# Antibody Fv changes at a site on a Brucella TraD family protein

The target was a conjugal transfer TraD family protein from Brucella, possibly a single domain. Its site was mostly helical, with lysines and arginines beside exposed hydrophobic side chains.

Target sequence: MSVKRKKDLRKKYLLGEIVVRAGLSTADRAFLLGGLLELARLLPDTAEFQRLRNRGEMAFRAKASDPHWQEEPDAAQ

Starting Fv: VH: QVQLQQWGAGLLKPSETLSLTCAVYGGSFSGYSWSWIRQPPGKGLEWIGEIDQSGSADYNPSLKSRVTMSVDTSKNQFSLKVSSVTAADTAVYFCARSDELRAYLDVWGKGTTVTVSS VL: QSVLTQPPSASGTPGQRVSISCSGSSSNIGDSTVWWYQQLPGTAPKLLIFEDFLRPSGVPDRFSGSKSGTSASLAISGLRSEDEADYYCAAEGDDDVGYVFGTGTKVTVL

In silico complex, binder last:
Amino acid sequence: MSVKRKKDLRKKYLLGEIVVRAGLSTADRAFLLGGLLELARLLPDTAEFQRLRNRGEMAFRAKASDPHWQEEPDAAQ
Amino acid sequence: QVQLQQWGAGLLKPSETLSLTCAVYGGSFSGYSWSWIRQPPGKGLEWIGEIDQSGSADYNPSLKSRVTMSVDTSKNQFSLKVSSVTAADTAVYFCARSDELRAYLDVWGKGTTVTVSS
Amino acid sequence: QSVLTQPPSASGTPGQRVSISCSGSSSNIGDSTVWWYQQLPGTAPKLLIFEDFLRPSGVPDRFSGSKSGTSASLAISGLRSEDEADYYCAAEGDDDVGYVFGTGTKVTVL
Repeated sequence: MSVKRKKDLRKKYLLGEIVVRAGLSTADRAFLLGGLLELARLLPDTAEFQRLRNRGEMAFRAKASDPHWQEEPDAAQ
Repeated sequence: QVQLQQWGAGLLKPSETLSLTCAVYGGSFSGYSWSWIRQPPGKGLEWIGEIDQSGSADYNPSLKSRVTMSVDTSKNQFSLKVSSVTAADTAVYFCARSDELRAYLDVWGKGTTVTVSS
Repeated sequence: QSVLTQPPSASGTPGQRVSISCSGSSSNIGDSTVWWYQQLPGTAPKLLIFEDFLRPSGVPDRFSGSKSGTSASLAISGLRSEDEADYYCAAEGDDDVGYVFGTGTKVTVL
């Protein structure tokens, strides 16, 4: 129970960090969900999935040098 | 830079209670979870449990019946007790820190060798 | 699954690339970020990779991590004698399990 709740909260926190990192922390919630629903249709073995994954990885690496880096992007890219 | 210093009795007889303490220097106690991990000689790592500053603890199910952790926030310390020890509890014991919002253990103590005699 | 499976050993000569696999399940690696620890002989584990592929400050970029499905991998490029150590993957486990560690891989530099 307690361990399961902590794991769920940590997952939500990390997903929220992605939204902040993308410059979308103040985005319209319906727009954000709509975009994520379109993203969820991509299959992992497609070139587009791999392109997006690689772009995201590069963005994470550009500022992540410490486990507690927690830096918000200035704007959407 | 956060440092963890740990201490406790290193030699025990079977059926005794293992008691270890870890002190936190150079950093905040709040916002983190505090873990104990053990490593038997020549073997891998086993998570024992974690505790936060409120005293809320979670334990590895395989050890839960024998394990108690506690915290003393006034001293920035947390402790481990393992009751009814046997030779299987012989290991190096580490304390470690994780962020409450991120699980991974990012700062570790140097370890305390505990030997349970026959 | 209460443990993550790693090969017991891996080896290479200086300058080579060594890869270490880490196999789990949908309830740990498939549902958690993955971390890697380096344990030099006689020392405490040190965080090497967090959140699947990120490196803490001070960890050289020749260490890289990846994750796919229920498996993860650590690669060491440009292998050096100082990389001779035990390496452990880790993740959050099933309900009430807490942290789970890999079985460990001893890397030998030939």

All structures and binding outcomes here were predicted, with no affinity measurements behind them. Numbering is sequential along each chain; binder residues are marked VH or VL, and unmarked residues belong to the target.

In the starting model, the first reference, acidic binder residues paired with K6, K7, R10 and K11. CDR-H3 lay against Y13 and L14, and CDR-L2 against F60.

## VL E51G/G98N

VL E51G/G98N was expected to be a much weaker binder than the reference and was dropped. VL E51 had sat near the like-charged E17, while VL G98 in CDR-L3 had grazed V3. The candidate could not be placed reliably, leaving the cause unresolved.

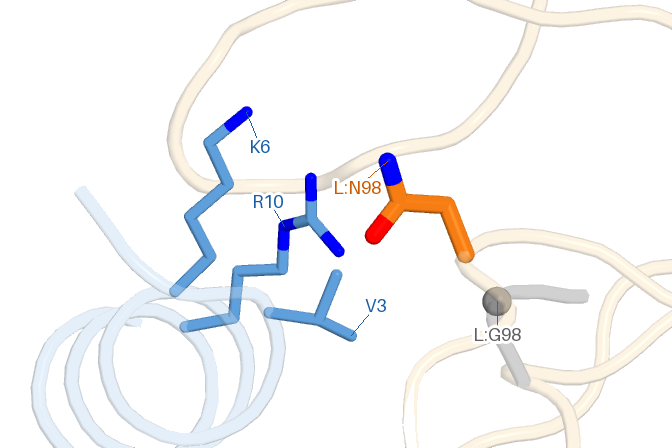
VL G98N near V3, K6 and R10, with the old side chain gray, the new one orange and target residues blue. Dashes in these pictures mark polar contacts in a single prediction; only those that persist from model to model count as bonds in the text.

## VH R97T/R102E and VL R55S

VH R97T/R102E with VL R55S underperformed in silico and was discarded. VH R102 in CDR-H3 had rested on Y13 and L14 and formed a salt bridge with E17, which glutamate would probably repel. VH R97 had lacked a stable contact, and VL R55 had been near R61. Without a dependable complex, their contributions remained unknown.

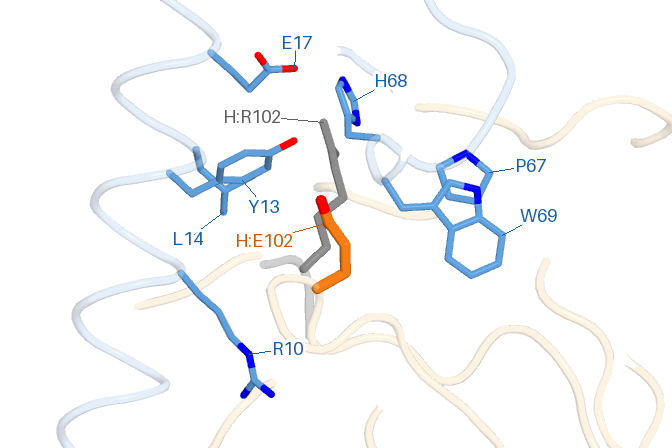
VH R102E beside Y13, L14 and E17.

## VL R55V/E92L/D96N

The modelled interaction got weaker with VL R55V/E92L/D96N, so the reference stood. VL E92 in CDR-L3 had lain against K7 and paired with R10, and VL D96 had brushed V3. No reliable placement emerged, but removing acids near this basic helix plausibly outweighed any relief of repulsion between VL R55 and R61.

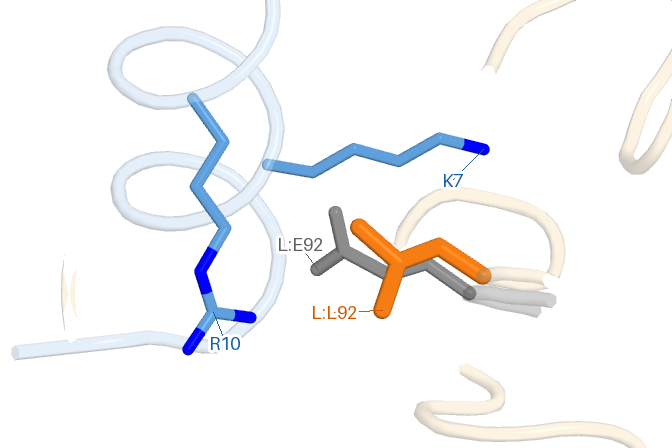
VL E92L beside K7 and R10.

## VH L101P and VL G98M

VH L101P with VL G98M outperformed the reference in silico and replaced it. The proline kept the CDR-H3 contact with Y13, while the methionine packed against V3 and K7, probably filling space that glycine left empty.

The Fv shifted. R10 gained hydrogen bonds with VH R102 and VL T33 and packing from VL W35, while losing VH E100 and VH A103 as partners. K7 lost its bond with VL S27. Neither change was tested alone.

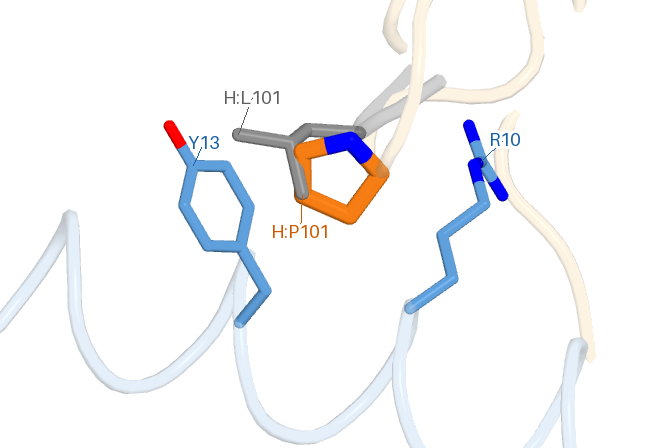
VH L101P beside R10 and Y13.

## VH D99R and VL M98G

With VH D99R and VL M98G, the modelled interaction got much weaker, and neither was kept. No trustworthy complex resulted. The reversion removed the side chain lying against V3 and K7, a plausible cost, although reversing the charge of VH D99, which had no steady target partner, might also have disturbed CDR-H3.

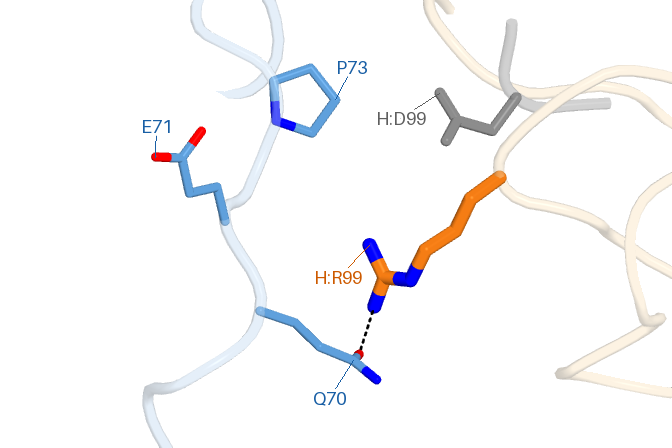
VH D99R with Q70, E71 and P73.

## VL E51H/G93W

VL E51H/G93W greatly underperformed in silico and was set aside. The histidine lay against L14, as the glutamate had. VL G93 had made a backbone hydrogen bond to K7; tryptophan instead spread across K7, R10 and K11, and R10 lost its contacts with VL T33 and VL W35. The bulky ring may have disrupted that arrangement despite adding packing.

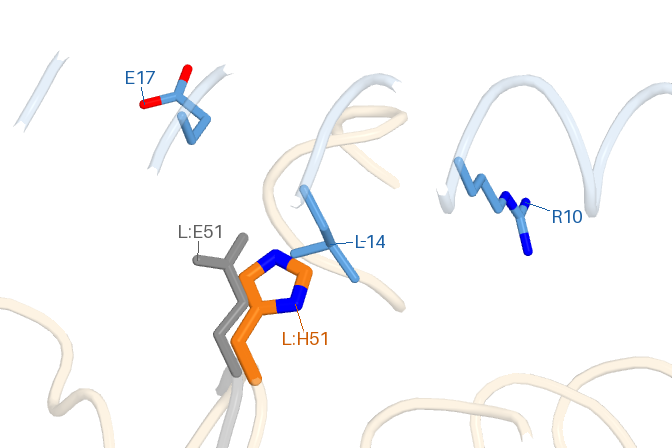
VL E51H beside R10, L14 and E17.

## VH F29L/A57P and VL L54A

The candidate carrying VH F29L/A57P and VL L54A was expected to be a stronger binder and became the reference. Neither VH position steadily touched the target. Alanine gave up the packing of VL L54 against F60, A64 and W69, while neighbouring VL R55 gained a main-chain hydrogen bond with S65. A smaller side chain may have let the backbones approach, but no change was isolated.

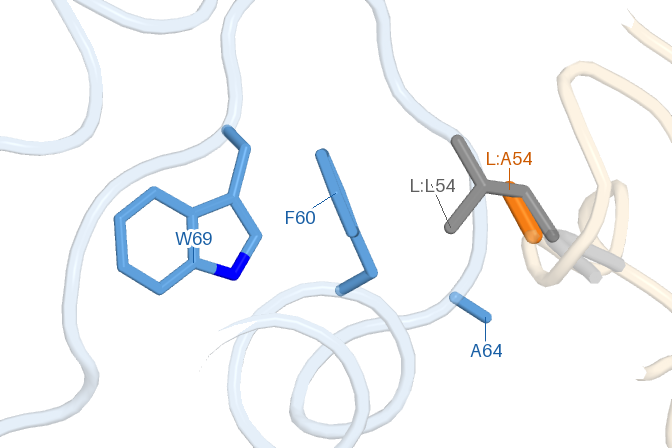
VL L54A beside F60, A64 and W69.

## VH R102Q and VL T33S

VH R102Q with VL T33S made the modelled interaction much weaker and was rejected. Glutamine packed against and hydrogen-bonded to Y13, but lost arginine's salt bridge with E17 and backbone bond to R10. In CDR-L1, serine lost threonine's bond to R10 and only skimmed L14. Either set of losses could have explained the decline.

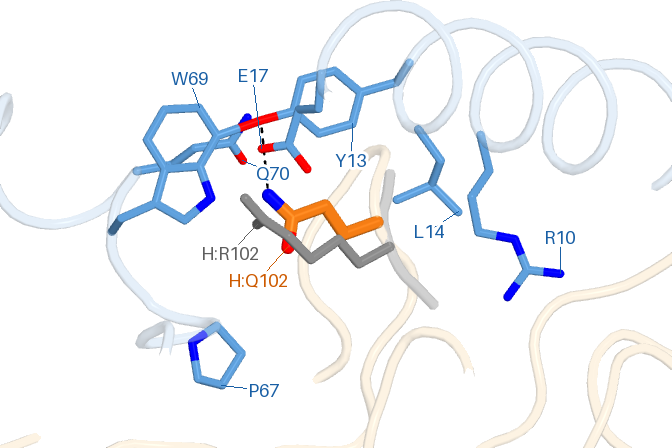
VH R102Q among R10, Y13, L14 and E17.

## VH S33Y

VH S33Y alone was expected to give a far weaker binder and was not retained. This CDR-H1 serine had made only glancing contact with K6. Tyrosine was perhaps too large for the space, though no reliable structure was available to show a clash.

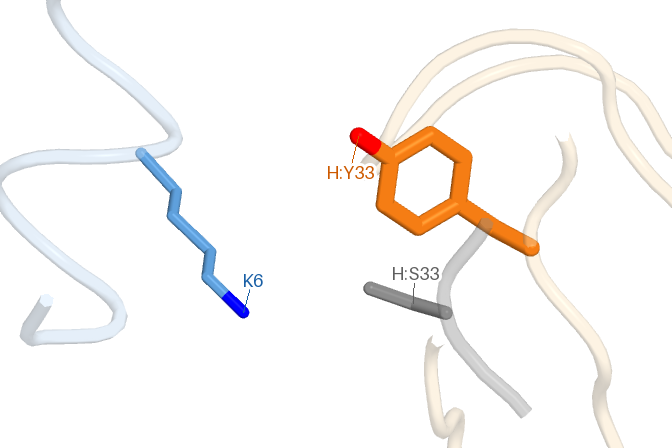
VH S33Y beside K6.

## VH Y104E

The modelled interaction got stronger with VH Y104E, which was carried into the reference. The CDR-H3 tyrosine had made no lasting target contact, and glutamate only just reached R10. Attraction to the basic helix was a plausible reason, although no new salt bridge appeared.

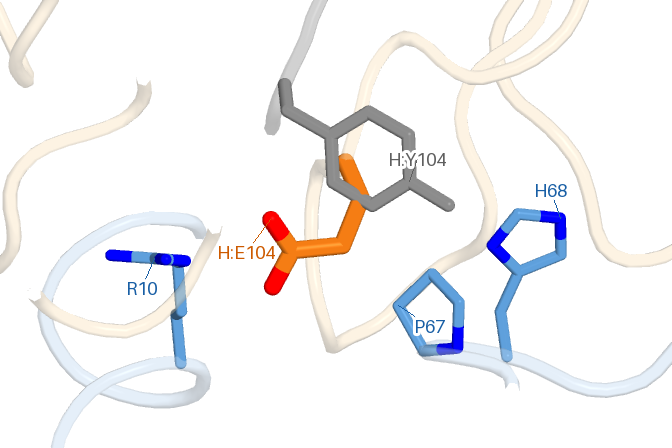
VH Y104E with R10, P67 and H68.

## VH G26F/E104L and VL E51M

VH G26F/E104L with VL E51M underperformed by a wide margin in silico, leaving the reference in place. The phenylalanine made no steady contact, the leucine packed against R10, and the methionine stayed on L14. The Fv moved, and R10 exchanged hydrogen bonds with VH R102, VL S32 and VL T33 for salt bridges with VH E50 and VH E100. This rearrangement may have cost more than removing an acid near E17 gained.

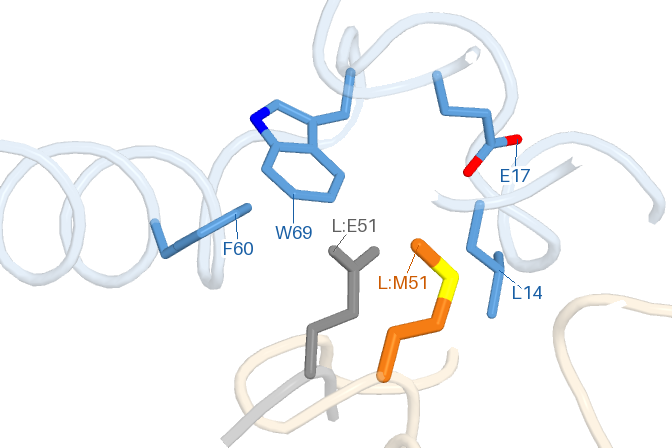
VL E51M with L14, E17, F60 and W69.

## VH P101L/R102Y

VH P101L/R102Y was expected to be a weaker binder and was dropped. Leucine reached L9 as well as Y13. Tyrosine kept the backbone bond to R10 and packed more widely, but offered E17 a hydrogen bond in place of a salt bridge. VL S32 also lost its bond to R10. The extra packing apparently did not compensate for lost polar contacts or proline's rigidity.

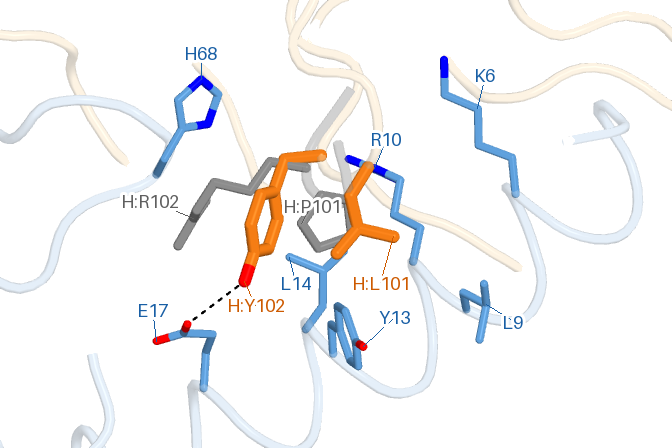
VH P101L/R102Y among L9, R10, Y13, L14 and E17.

## VH S28A and VL F50L

VH S28A with VL F50L performed about level with the reference in silico and was not adopted. Framework residue VL F50 had only brushed S65, and leucine made no steady contact. Neither residue at VH position 28 engaged the target, so little seemed to be at stake.

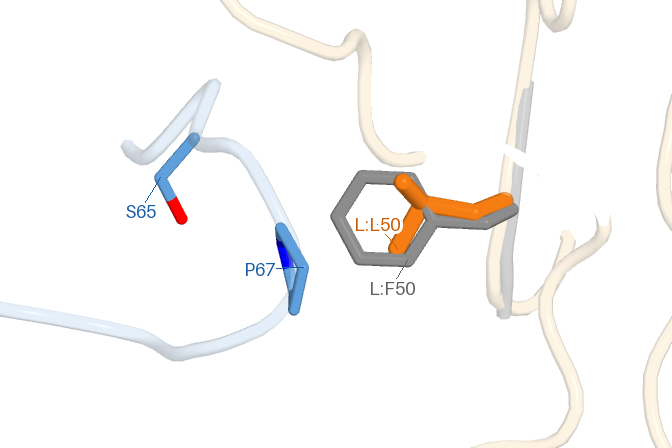
VL F50L near S65 and P67.

## VH E100Q

VH E100Q left the modelled interaction essentially unchanged, and the reference stayed. The CDR-H3 glutamate had been marginally in contact with K6, and glutamine had no stable partner, suggesting that this charge contributed little.

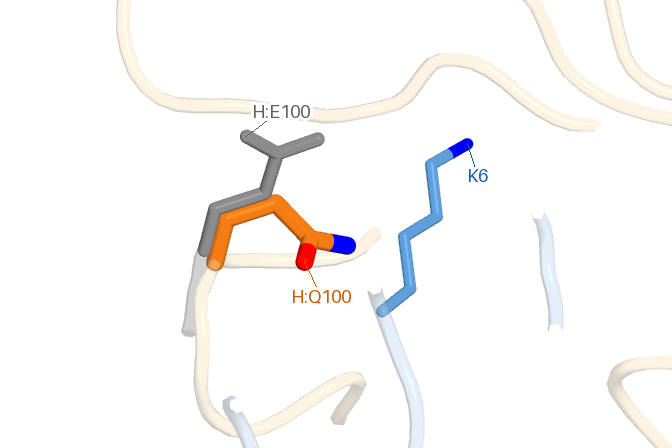
VH E100Q near K6.

## VH G26Y/E50D/E104N

VH G26Y/E50D/E104N was expected to bind about as well as the reference and was not taken forward. The shorter CDR-H2 acid preserved the salt bridge with K6, while the tyrosine and asparagine made no steady contacts. Charge at VH position 104 thus seemed dispensable here, although new contacts, VH D58 with S2 and VL R55 with A64, may have compensated.

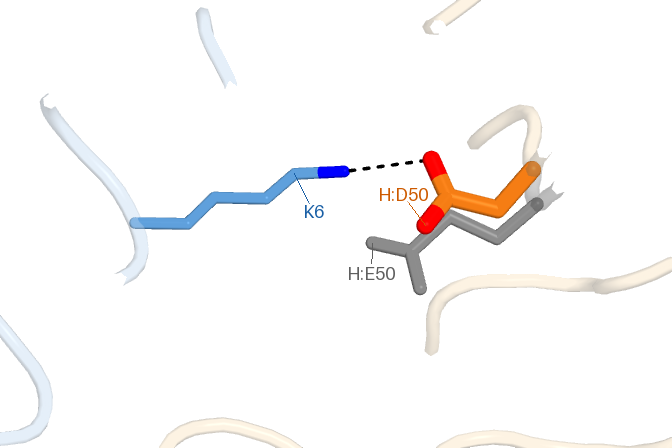
VH E50D beside K6.

## VH D58N

VH D58N roughly matched the reference in silico and did not replace it. This CDR-H2 position stayed against V3 but traded its K6 salt bridge for a hydrogen bond to the M1 backbone. K6 gained VH S33 and VH E100 as partners, which probably offset the loss.

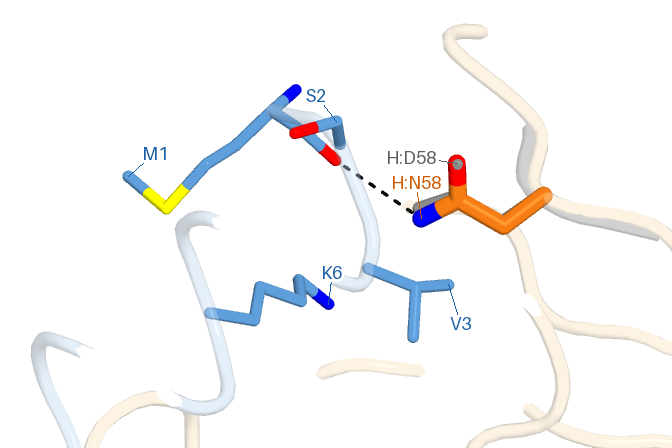
VH D58N beside M1, S2, V3 and K6.

## VH D58E

With VH D58E, the modelled interaction held about steady, and the reference was retained. The longer acid lay against S2 and V3 without bridging to K6, again suggesting that this salt bridge was expendable.

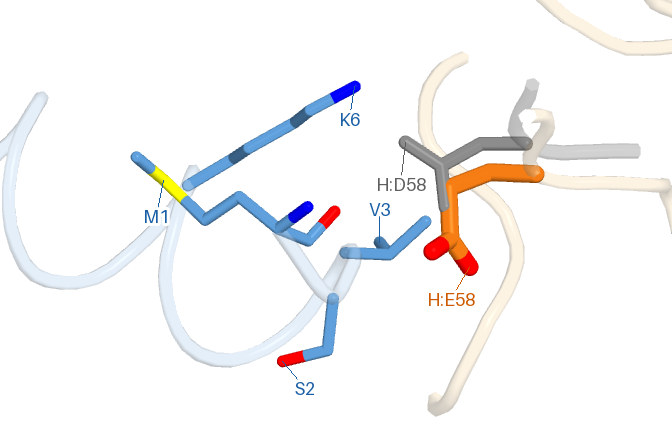
VH D58E beside M1, S2, V3 and K6.

## Final design and target preferences

The best design combined VH F29L/A57P/L101P/Y104E with VL L54A/G98M. It was expected to be a much stronger binder than the starting Fv, and its interface was predicted with confidence.

Final Fv: VH: QVQLQQWGAGLLKPSETLSLTCAVYGGSLSGYSWSWIRQPPGKGLEWIGEIDQSGSPDYNPSLKSRVTMSVDTSKNQFSLKVSSVTAADTAVYFCARSDEPRAELDVWGKGTTVTVSS VL: QSVLTQPPSASGTPGQRVSISCSGSSSNIGDSTVWWYQQLPGTAPKLLIFEDFARPSGVPDRFSGSKSGTSASLAISGLRSEDEADYYCAAEGDDDVMYVFGTGTKVTVL

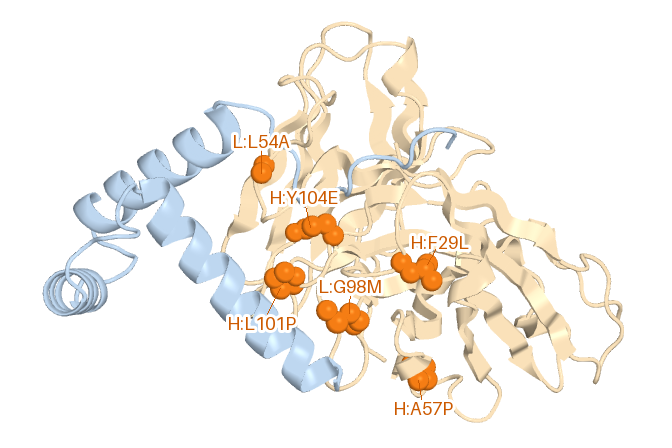
The final complex, with the target pale blue, the binder pale orange and side chains differing from the start as orange spheres.

The predictions favored acids along the basic helix: VH E50 (or aspartate) at K6, VL E92 at R10 and VL D31 at K11. R10 was also held by hydrogen bonds from VL S32 and VL T33 and by the ring of VL W35. Nearby, VH Y104E was the only gain traced to a single change, though asparagine was tolerated there in combination.

The favored interface also placed VH R102 across Y13 with its positive charge at E17, VH P101 against Y13, the flexible hydrophobic VL M98 against V3, K6 and K7, and aromatic VL F53 against E57, F60 and R61. Small residues, VL G93 and VL A54, accompanied backbone hydrogen bonding by CDR-L3 and CDR-L2.

The predictions disfavored tyrosine at VH position 33. Candidates replacing VH R102, VL E51, VL E92, VL G93 or VL M98 also underperformed, always alongside other changes, whereas conservative changes at VH D58 and VH E100 were tolerated. Overall, the models favored preserving the hydrogen bonds around R10 and the charge pair at E17 over trading them for bulkier packing.